Researcher: The target is a DUF1735 domain-containing protein from Mucilaginibacter.

Target sequence: MKKLVYLILLSTALLSASCSKKPICCVLPPPVLVAAQKNGVAWELPIIKSTRSSTNDIFISTVGPQLLNTAKDSLSINLTYTGIGSYTPSNANVSYTAFTNGVKTTYELDPSFENTINITSFAVLHNGATTNPDPTEMTATFNLRFTNPDHTTTVSLLNGKFTAYLSN

Starting binder: MEEYRRRFRELVARYADPEDPEIVESYREVLDLMIEYVESDPNVSKNPFLLQQMERNAEYLLEKLREQLLAARAARQ

Modelled complex:
């Protein structure tokens, strides 16, 4: 291991997590997030479940932490993969929910907006394994607008993007 | 499999605050869903890459919740 790299990362070992002085031994992968502009503000939620069925049904689920005085968001995407390209409400089911002070609001897609999900890549990761199913890497972008049931509040998730690793 | 479940719980415990036990309760619903996903799908539980991704995402959730609680605490001064 390179001594110089250790000096950059380790000699300031002081910078490690505040727990128990354990040195930084390895870098975790970056988190897998759905990112967008939510009503014009940067917005990110981690993917907590991402699956691909044998019939190419794709399910992506996100959930933020419950915030004591703020909304807890969830975006869920359910679609059947039929190729690279655009998906619309006619062939993709999308839901957005938020909790505010324990009250759950389920939003509906705004039909006056051109709601789209665009799958830009879809490929099985072959990391040297030749016989076992590997995860599928899917990259997508989206532009979505939602409204609450009485149409008094809108949520726009624009310039959305994510990469998901689908378990088979 | 039991080792990966233990690692998730140790991660949650690392972000626990004994002076604010609500912080662990706030995580529970989401983290239980993530643990159930890992345990119910052998293609996840036996894949080190997917397990690392799930662990990193759990850590991100814990980091974001902690940031929000600390900000709320500071605002009440």
């Amino acid at each position: 291991m390179k001594k110089l790299v250790y000096l950059i990362l380790l000699s300031t070992a002081l910078l490690s997590a505040s727990c128990s002085k354990k040195p930084i031994c390895c870098v975790l992968p970056p988190p897998v997030l759905v990112a967008a502009q939510k009503n014009g503000v940067a917005w990110e939620l981690p993917i907590i479940k991402s699956t691909r069925s044998s019939t190419n049904d794709i399910f992506i689920s996100t959930v933020g932490p419950q915030l004591l005085n703020t909304a807890k968001d969830s975006l869920s995407i359910n679609l059947t993969y039929t190729g690279i390209g655009s998906y619309t409400p006619s062939n993709a089911n999308v839901s957005y929910t938020a909790f505010t002070n324990g009250v759950k609001t389920t939003y509906e897609l705004d039909p006056s907006f051109e709601n789209t999900i665009n799958i830009t890549s879809f490929a099985v990761l072959h990391n040297g394994a030749t016989t076992n199913p590997d995860p599928t890497e899917m990259t997508a972008t989206f532009n979505l607008r939602f409204t609450n049931p009485d149409h008094t509040t809108t949520v726009s998730l624009l310039n959305g993007k994510f990469t998901a690793y689908l378990s088979n | 499999m039991e080792e990966y479940r233990r690692r998730f719980r140790e991660l949650v415990a690392r972000y626990a605050d004994p002076e604010d036990p609500e912080i662990v309760e706030s995580y529970r619903e989401v983290l239980d869903l993530m643990i159930e996903y890992v345990e119910s799908d052998p293609n996840v539980s036996k894949n080190p890459f997917l397990l690392q991704q799930m662990e990193r995402n759990a850590e991100y959730l814990l980091e974001k919740l902690r940031e929000q609680l600390l900000a709320a605490r500071a605002a009440r001064q």

All structures and outcomes here are computed predictions, not measurements.

The first mutant changes binder glutamine 52 to isoleucine and glutamine 53 to tryptophan. Both sit in helix 4 against target Pro29, and Gln53 also meets target Val32 and Tyr165. Would binding get stronger?

Modeller: No, it is predicted to weaken sharply, with no reliable placement of the binder. Tryptophan may be too bulky here, though either replacement could be responsible. The starting binder remains the best design so far.

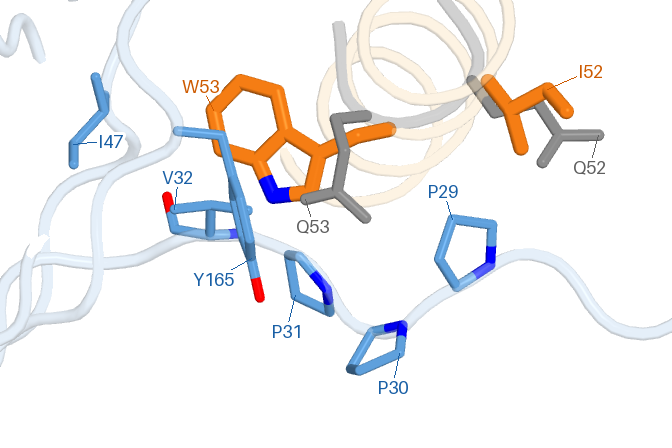
Glutamine 52 to isoleucine and glutamine 53 to tryptophan, overlaid on the earlier pose near target Pro29, Val32 and Tyr165, with old side chains gray, new ones orange and target residues blue. Here and below, any dashes link polar atoms that lie close in one sampled model; only those that persist from model to model count as bonds in the text.

Researcher: Binder Tyr37, in helix 2, touches target Lys49 and Thr51 and hydrogen-bonds to Ser167 and the Ser50 backbone. Binder Leu50 rests against target Pro135, Tyr165 and Ser167. How would tyrosine 37 to glutamate with leucine 50 to alanine change engagement?

Modeller: Predicted engagement weakens, and the binding arrangement is uncertain. Both replacements remove hydrophobic surface, which probably loosens the fit. Neither is kept.

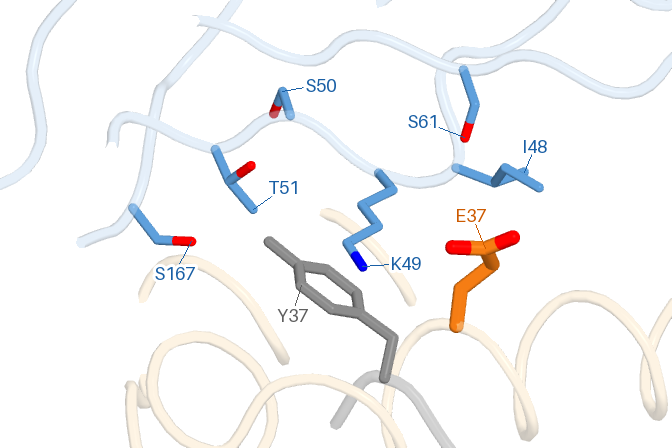
Tyrosine 37 to glutamate, near target Lys49, Ser50, Thr51 and Ser167.

Researcher: Binder Val44 grazes target Ser167, while binder Tyr60 lies against target Pro31, Leu33 and Pro46 and hydrogen-bonds to Glu44. Does valine 44 to isoleucine with tyrosine 60 to glutamate reduce binding?

Modeller: Yes, modelled binding drops, so we discard both. Ile44 reaches target Ser167 and binder Lys64 gains a salt bridge to target Glu44, but Glu60 retains only target Pro31. A carboxylate is probably a poor substitute for a ring on this largely nonpolar patch.

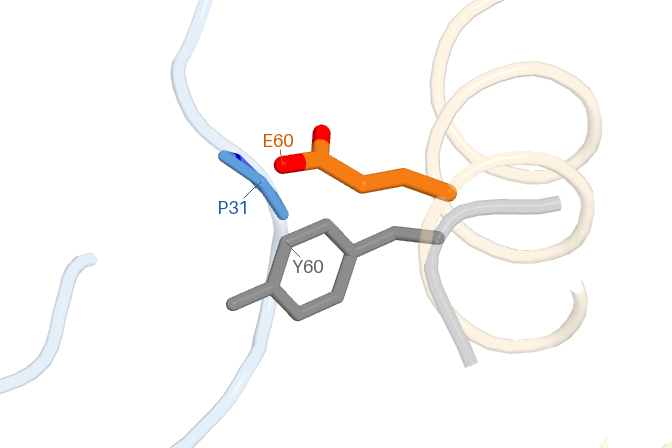
Tyrosine 60 to glutamate beside target Pro31, with the old binder overlaid on the new pose.

Researcher: Binder Phe49 contacts target Leu125 and Tyr165, and binder Arg56 contacts target Leu28 and Pro31. What do phenylalanine 49 to tyrosine and arginine 56 to serine do to binding?

Modeller: Predicted binding holds steady, and neither is adopted. In a shifted pose, Tyr49 only brushes target Asn127 and Thr130, while Ser56 hydrogen-bonds to the target's Pro29 backbone. Binder Glu55 gains target Leu28, but binder Glu29 loses its salt bridge to target Lys72. Gains and losses may cancel.

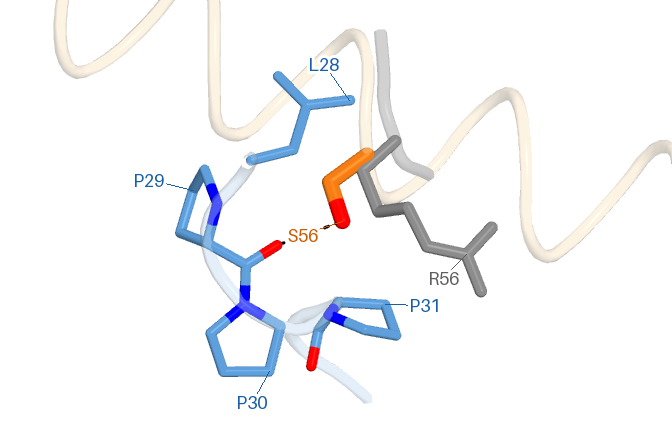
Arginine 56 to serine, beside target Leu28, Pro29, Pro30 and Pro31.

Researcher: Binder Asn57 hydrogen-bonds to the backbone of target Val32 and Ile47 and touches Pro46. With asparagine 57 to lysine, plus leucine 50 to tyrosine at the target's Pro135 and Tyr165 patch, would binding get stronger?

Modeller: No, it is expected to weaken, so both are dropped. The pose moves, and Tyr50 adds hydrogen bonds to the backbone of target Leu166 and Ser167. Lys57 holds target Ile47 but loses Val32 and Pro46. Asparagine's amide can both donate and accept hydrogen bonds, so it may bridge that backbone in a way lysine cannot.

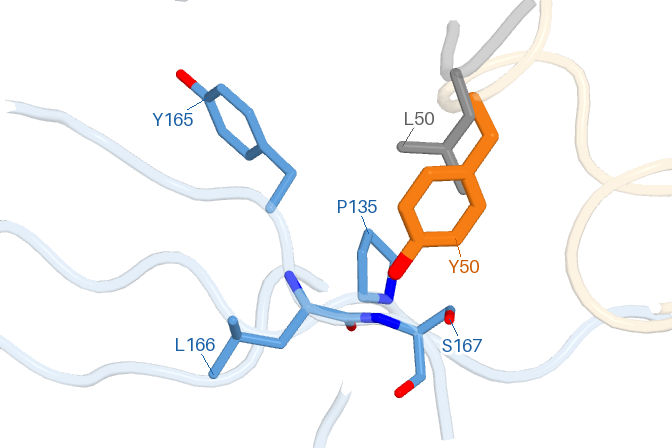
Leucine 50 to tyrosine, among target Pro135, Tyr165, Leu166 and Ser167.

Researcher: Binder Arg14, in helix 1, has no lasting target contact, and binder Ser26 just skims target Gln66. How would arginine 14 to valine with serine 26 to glutamine change engagement?

Modeller: Computed engagement is essentially unchanged, and we keep the starting binder. The pose shifts, with Val14 meeting target Pro23 and Gln26 meeting target Leu68. These contacts may be too peripheral to matter.

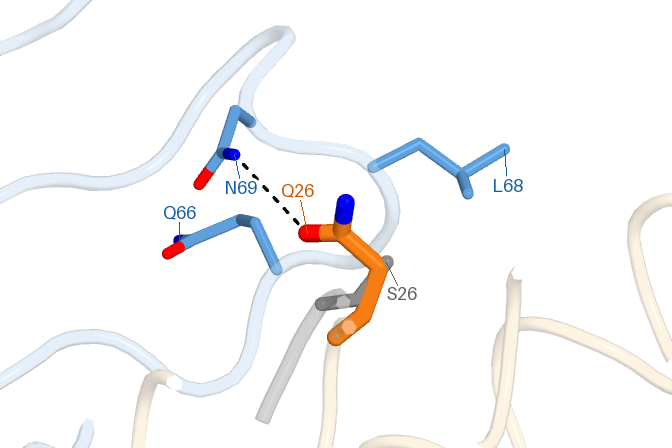
Serine 26 to glutamine, near target Gln66, Leu68 and Asn69.

Researcher: In binder helix 4, Tyr60 covers target Pro31, Leu33 and Pro46, Leu61 touches target Pro46 and Pro65, and Leu69 touches target Leu68. Do tyrosine 60 to methionine, leucine 61 to arginine and leucine 69 to valine together reduce binding?

Modeller: Yes, the predicted loss is large, with no dependable pose, so none is kept. Losing the ring and putting a charge between prolines could both hurt, but their effects cannot be separated.

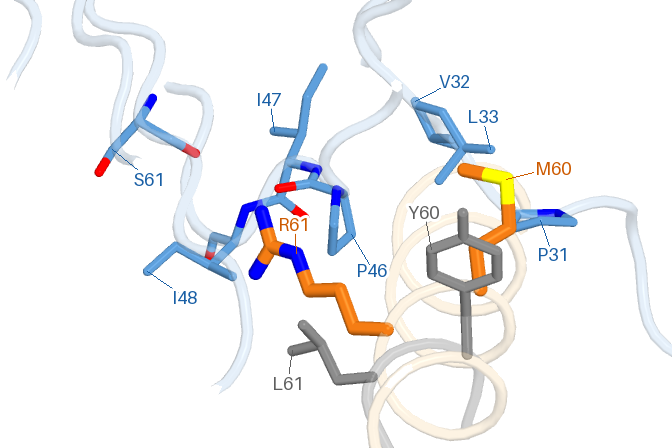
Leucine 61 to arginine and tyrosine 60 to methionine, overlaid on the earlier pose near target Pro31, Leu33 and Pro46.

Researcher: Back to binder Tyr37, bonded to target Ser50 and Ser167, and binder Leu50, against target Pro135 and Tyr165. What do tyrosine 37 to aspartate and leucine 50 to isoleucine do?

Modeller: They weaken predicted binding, leave the placement unresolved, and are discarded. Aspartate, like glutamate, lacks tyrosine's reach and ring, which might explain both results, although position 50 changes each time too.

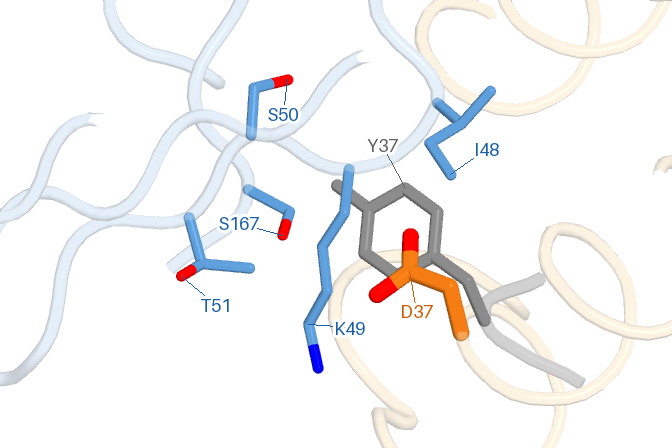
Tyrosine 37 to aspartate, near target Lys49, Ser50, Thr51 and Ser167.

Researcher: Binder Gln53 contacts target Pro29, Val32 and Tyr165, whereas binder Tyr27 and Ala71 have no stable target partners. With tyrosine 27 to phenylalanine, glutamine 53 to leucine and alanine 71 to leucine, would binding get stronger?

Modeller: Yes, it is predicted to strengthen, making this the best design so far. The pose shifts, Leu53 keeps the same partners, and Phe27 and Leu71 still make no steady contact. Leucine plausibly suits this hydrophobic patch without tryptophan's bulk, though the credit belongs to the trio.

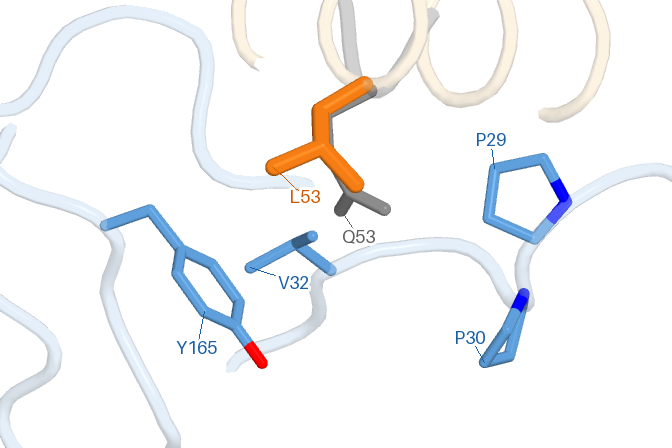
Glutamine 53 to leucine, among target Pro29, Pro30, Val32 and Tyr165.

Researcher: Binder Leu33, in helix 2, sits against target Ile48. How would leucine 33 to methionine alone change engagement?

Modeller: It weakens modelled engagement, so leucine stays. Met33 touches target Val63 in place of Ile48. The branched leucine probably fits that strand surface more snugly than flexible methionine.

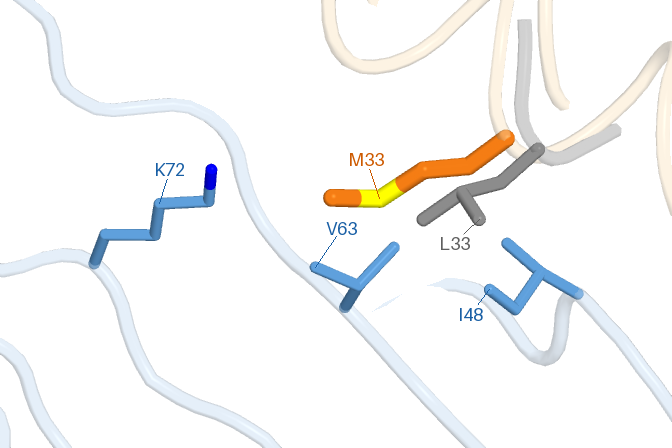
Leucine 33 to methionine, near target Ile48, Val63 and Lys72.

Researcher: Binder Lys46, in helix 3, lightly contacts target Asn132, and binder Leu61 meets target Pro46 and Pro65. Does lysine 46 to glycine with leucine 61 to phenylalanine reduce binding?

Modeller: No, predicted binding increases, and both enter the best design so far. Gly46 still only grazes target Asn132, while Phe61 spreads over target Leu33, Glu44, Leu45 and Pro46. Although some contacts disappear elsewhere, the shifted pose brings binder Ser26, Phe27 and Val30 onto target Gln66, Pro65 and Gly64, respectively. That reseating may help, and either replacement could drive it.

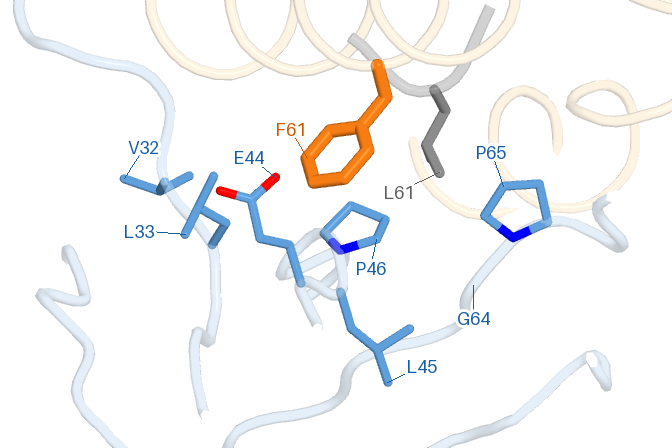
Leucine 61 to phenylalanine, near target Leu33, Glu44, Leu45, Pro46 and Pro65.

Researcher: Binder Arg14 has no steady partner, and binder Leu65 lies against target Pro65 and Leu67. What do arginine 14 to glutamate and leucine 65 to phenylalanine do to binding?

Modeller: They strengthen computed binding and join the best design so far. Neither new side chain touches the target consistently, so direct contacts don't explain it. The effect may be indirect: binder Ser26 settles against target Pro65 and Gln66, and binder Phe27 gains target Leu67. However, binder Met54 loses target Ile48, and binder Asn57 fits less closely against target Val32.

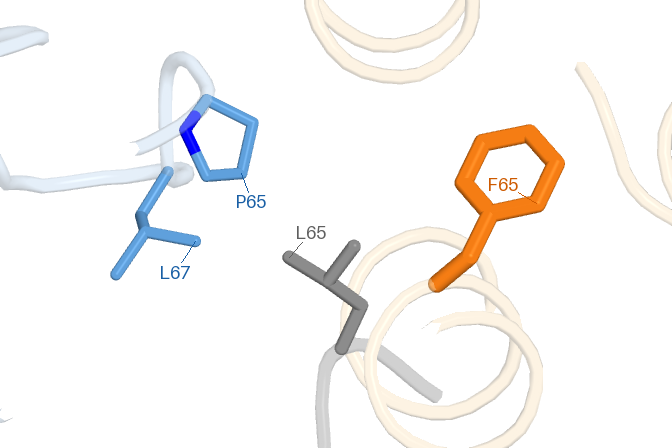
Leucine 65 to phenylalanine, near target Pro65 and Leu67.

Researcher: Binder Val30 touches target Val63 and Pro65. Binder Gln68 touches target Leu67 and hydrogen-bonds to the target's Leu68 backbone. With valine 30 to methionine and glutamine 68 to methionine, would binding get stronger?

Modeller: No, it is predicted to weaken greatly, and neither is retained. Met30 trades target Pro65 for Gly64, and Met68 moves to target Asn69, losing the hydrogen bond. Binder Phe27 and Phe61 also lose contacts with this target loop, suggesting that the longer side chain at 30 or the missing amide at 68 unsettles it.

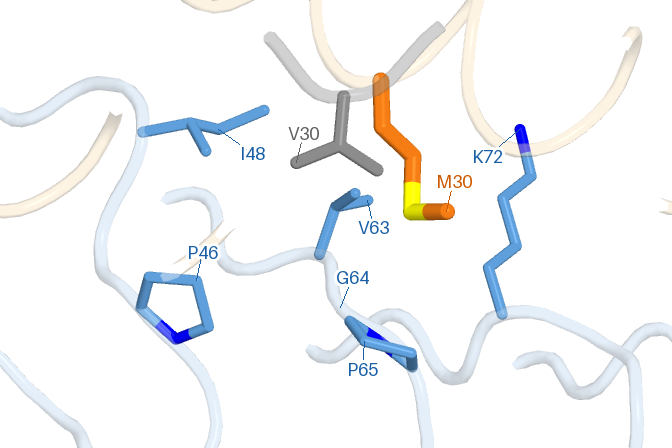
Valine 30 to methionine, near target Val63, Gly64 and Pro65.

Researcher: Binder Val44 is in slight contact with target Ser167, and binder Asn57 still bonds to the backbone of target Val32 and Ile47. How would valine 44 to tyrosine with asparagine 57 to proline change engagement?

Modeller: Predicted engagement falls steeply, with no trustworthy pose, so both are rejected. Proline cannot supply those hydrogen bonds and probably distorts helix 4. Tyr44 might add crowding.

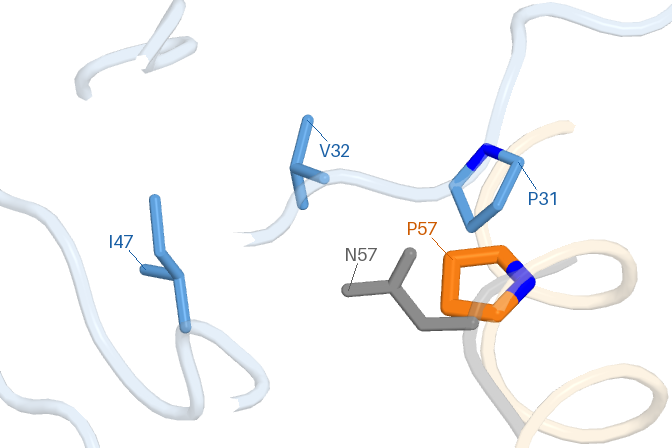
Asparagine 57 to proline, overlaid on the earlier pose near target Pro31, Val32 and Ile47.

Researcher: In the best design so far, binder Phe61 now rests on target Pro65. Does phenylalanine 61 to leucine reduce binding?

Modeller: No, predicted binding increases, and the reversion is kept. Leu61 only brushes target Pro65, but binder Met54 and Asn57 regain their close fit against target Ile48 and Val32. In this background, the smaller side chain may let helix 4 sit better.

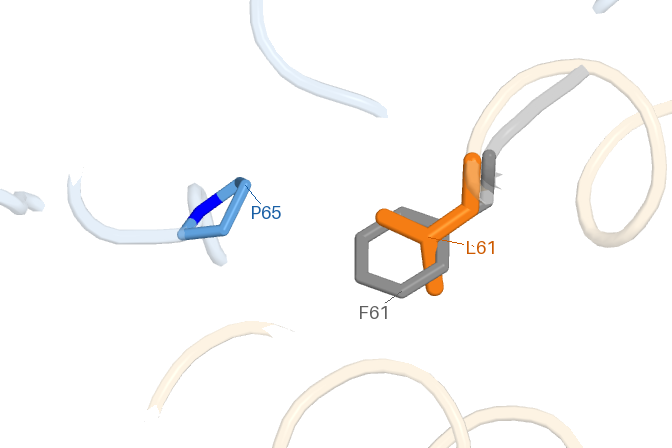
Phenylalanine 61 to leucine, beside target Pro65.

Researcher: Which design is best overall?

Modeller: This last mutant, predicted to bind far better than the start, with a confidently modelled interface. It carries Glu14, Phe27, Gly46, Leu53, Phe65 and Leu71.

Final binder: MEEYRRRFRELVAEYADPEDPEIVESFREVLDLMIEYVESDPNVSGNPFLLQLMERNAEYLLEKFREQLLLARAARQ

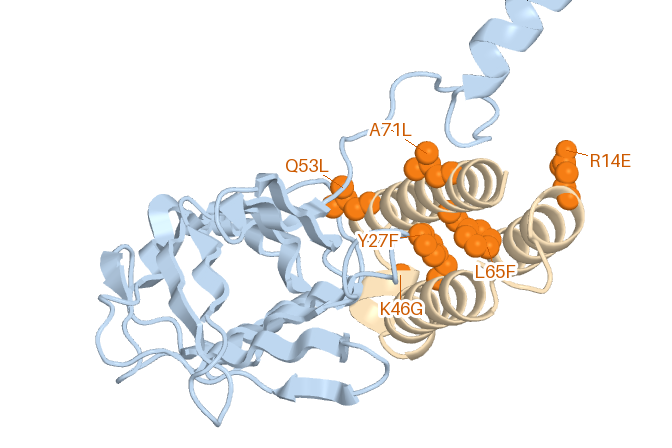
The final complex, with the target pale blue, the binder pale orange and side chains that differ from the start as orange spheres.

Researcher: What does this target want from a binder?

Modeller: The predictions favor a hydrophobic face on helices 2 and 4. Binder Phe27 and Val30 meet the target's Pro65 loop, and binder Leu33, Met34 and Met54 cover target Ile48. Binder Phe49, Leu50 and Leu53 surround target Tyr165.

They also favor well-placed polar groups: binder Tyr37 bonding to target Ser50 and Ser167, binder Tyr60 to target Glu44, binder Asn57 to the backbone of target Val32 and Ile47, and binder Gln68 to that of target Leu68.

On the binder, single replacements support leucine over methionine at 33 and, in the final background, over phenylalanine at 61. Less certainly, since they come in combinations, the predictions disfavor acids at 37 or 60, tryptophan at 53, lysine or proline at 57, arginine at 61, and methionine at 30 and 68.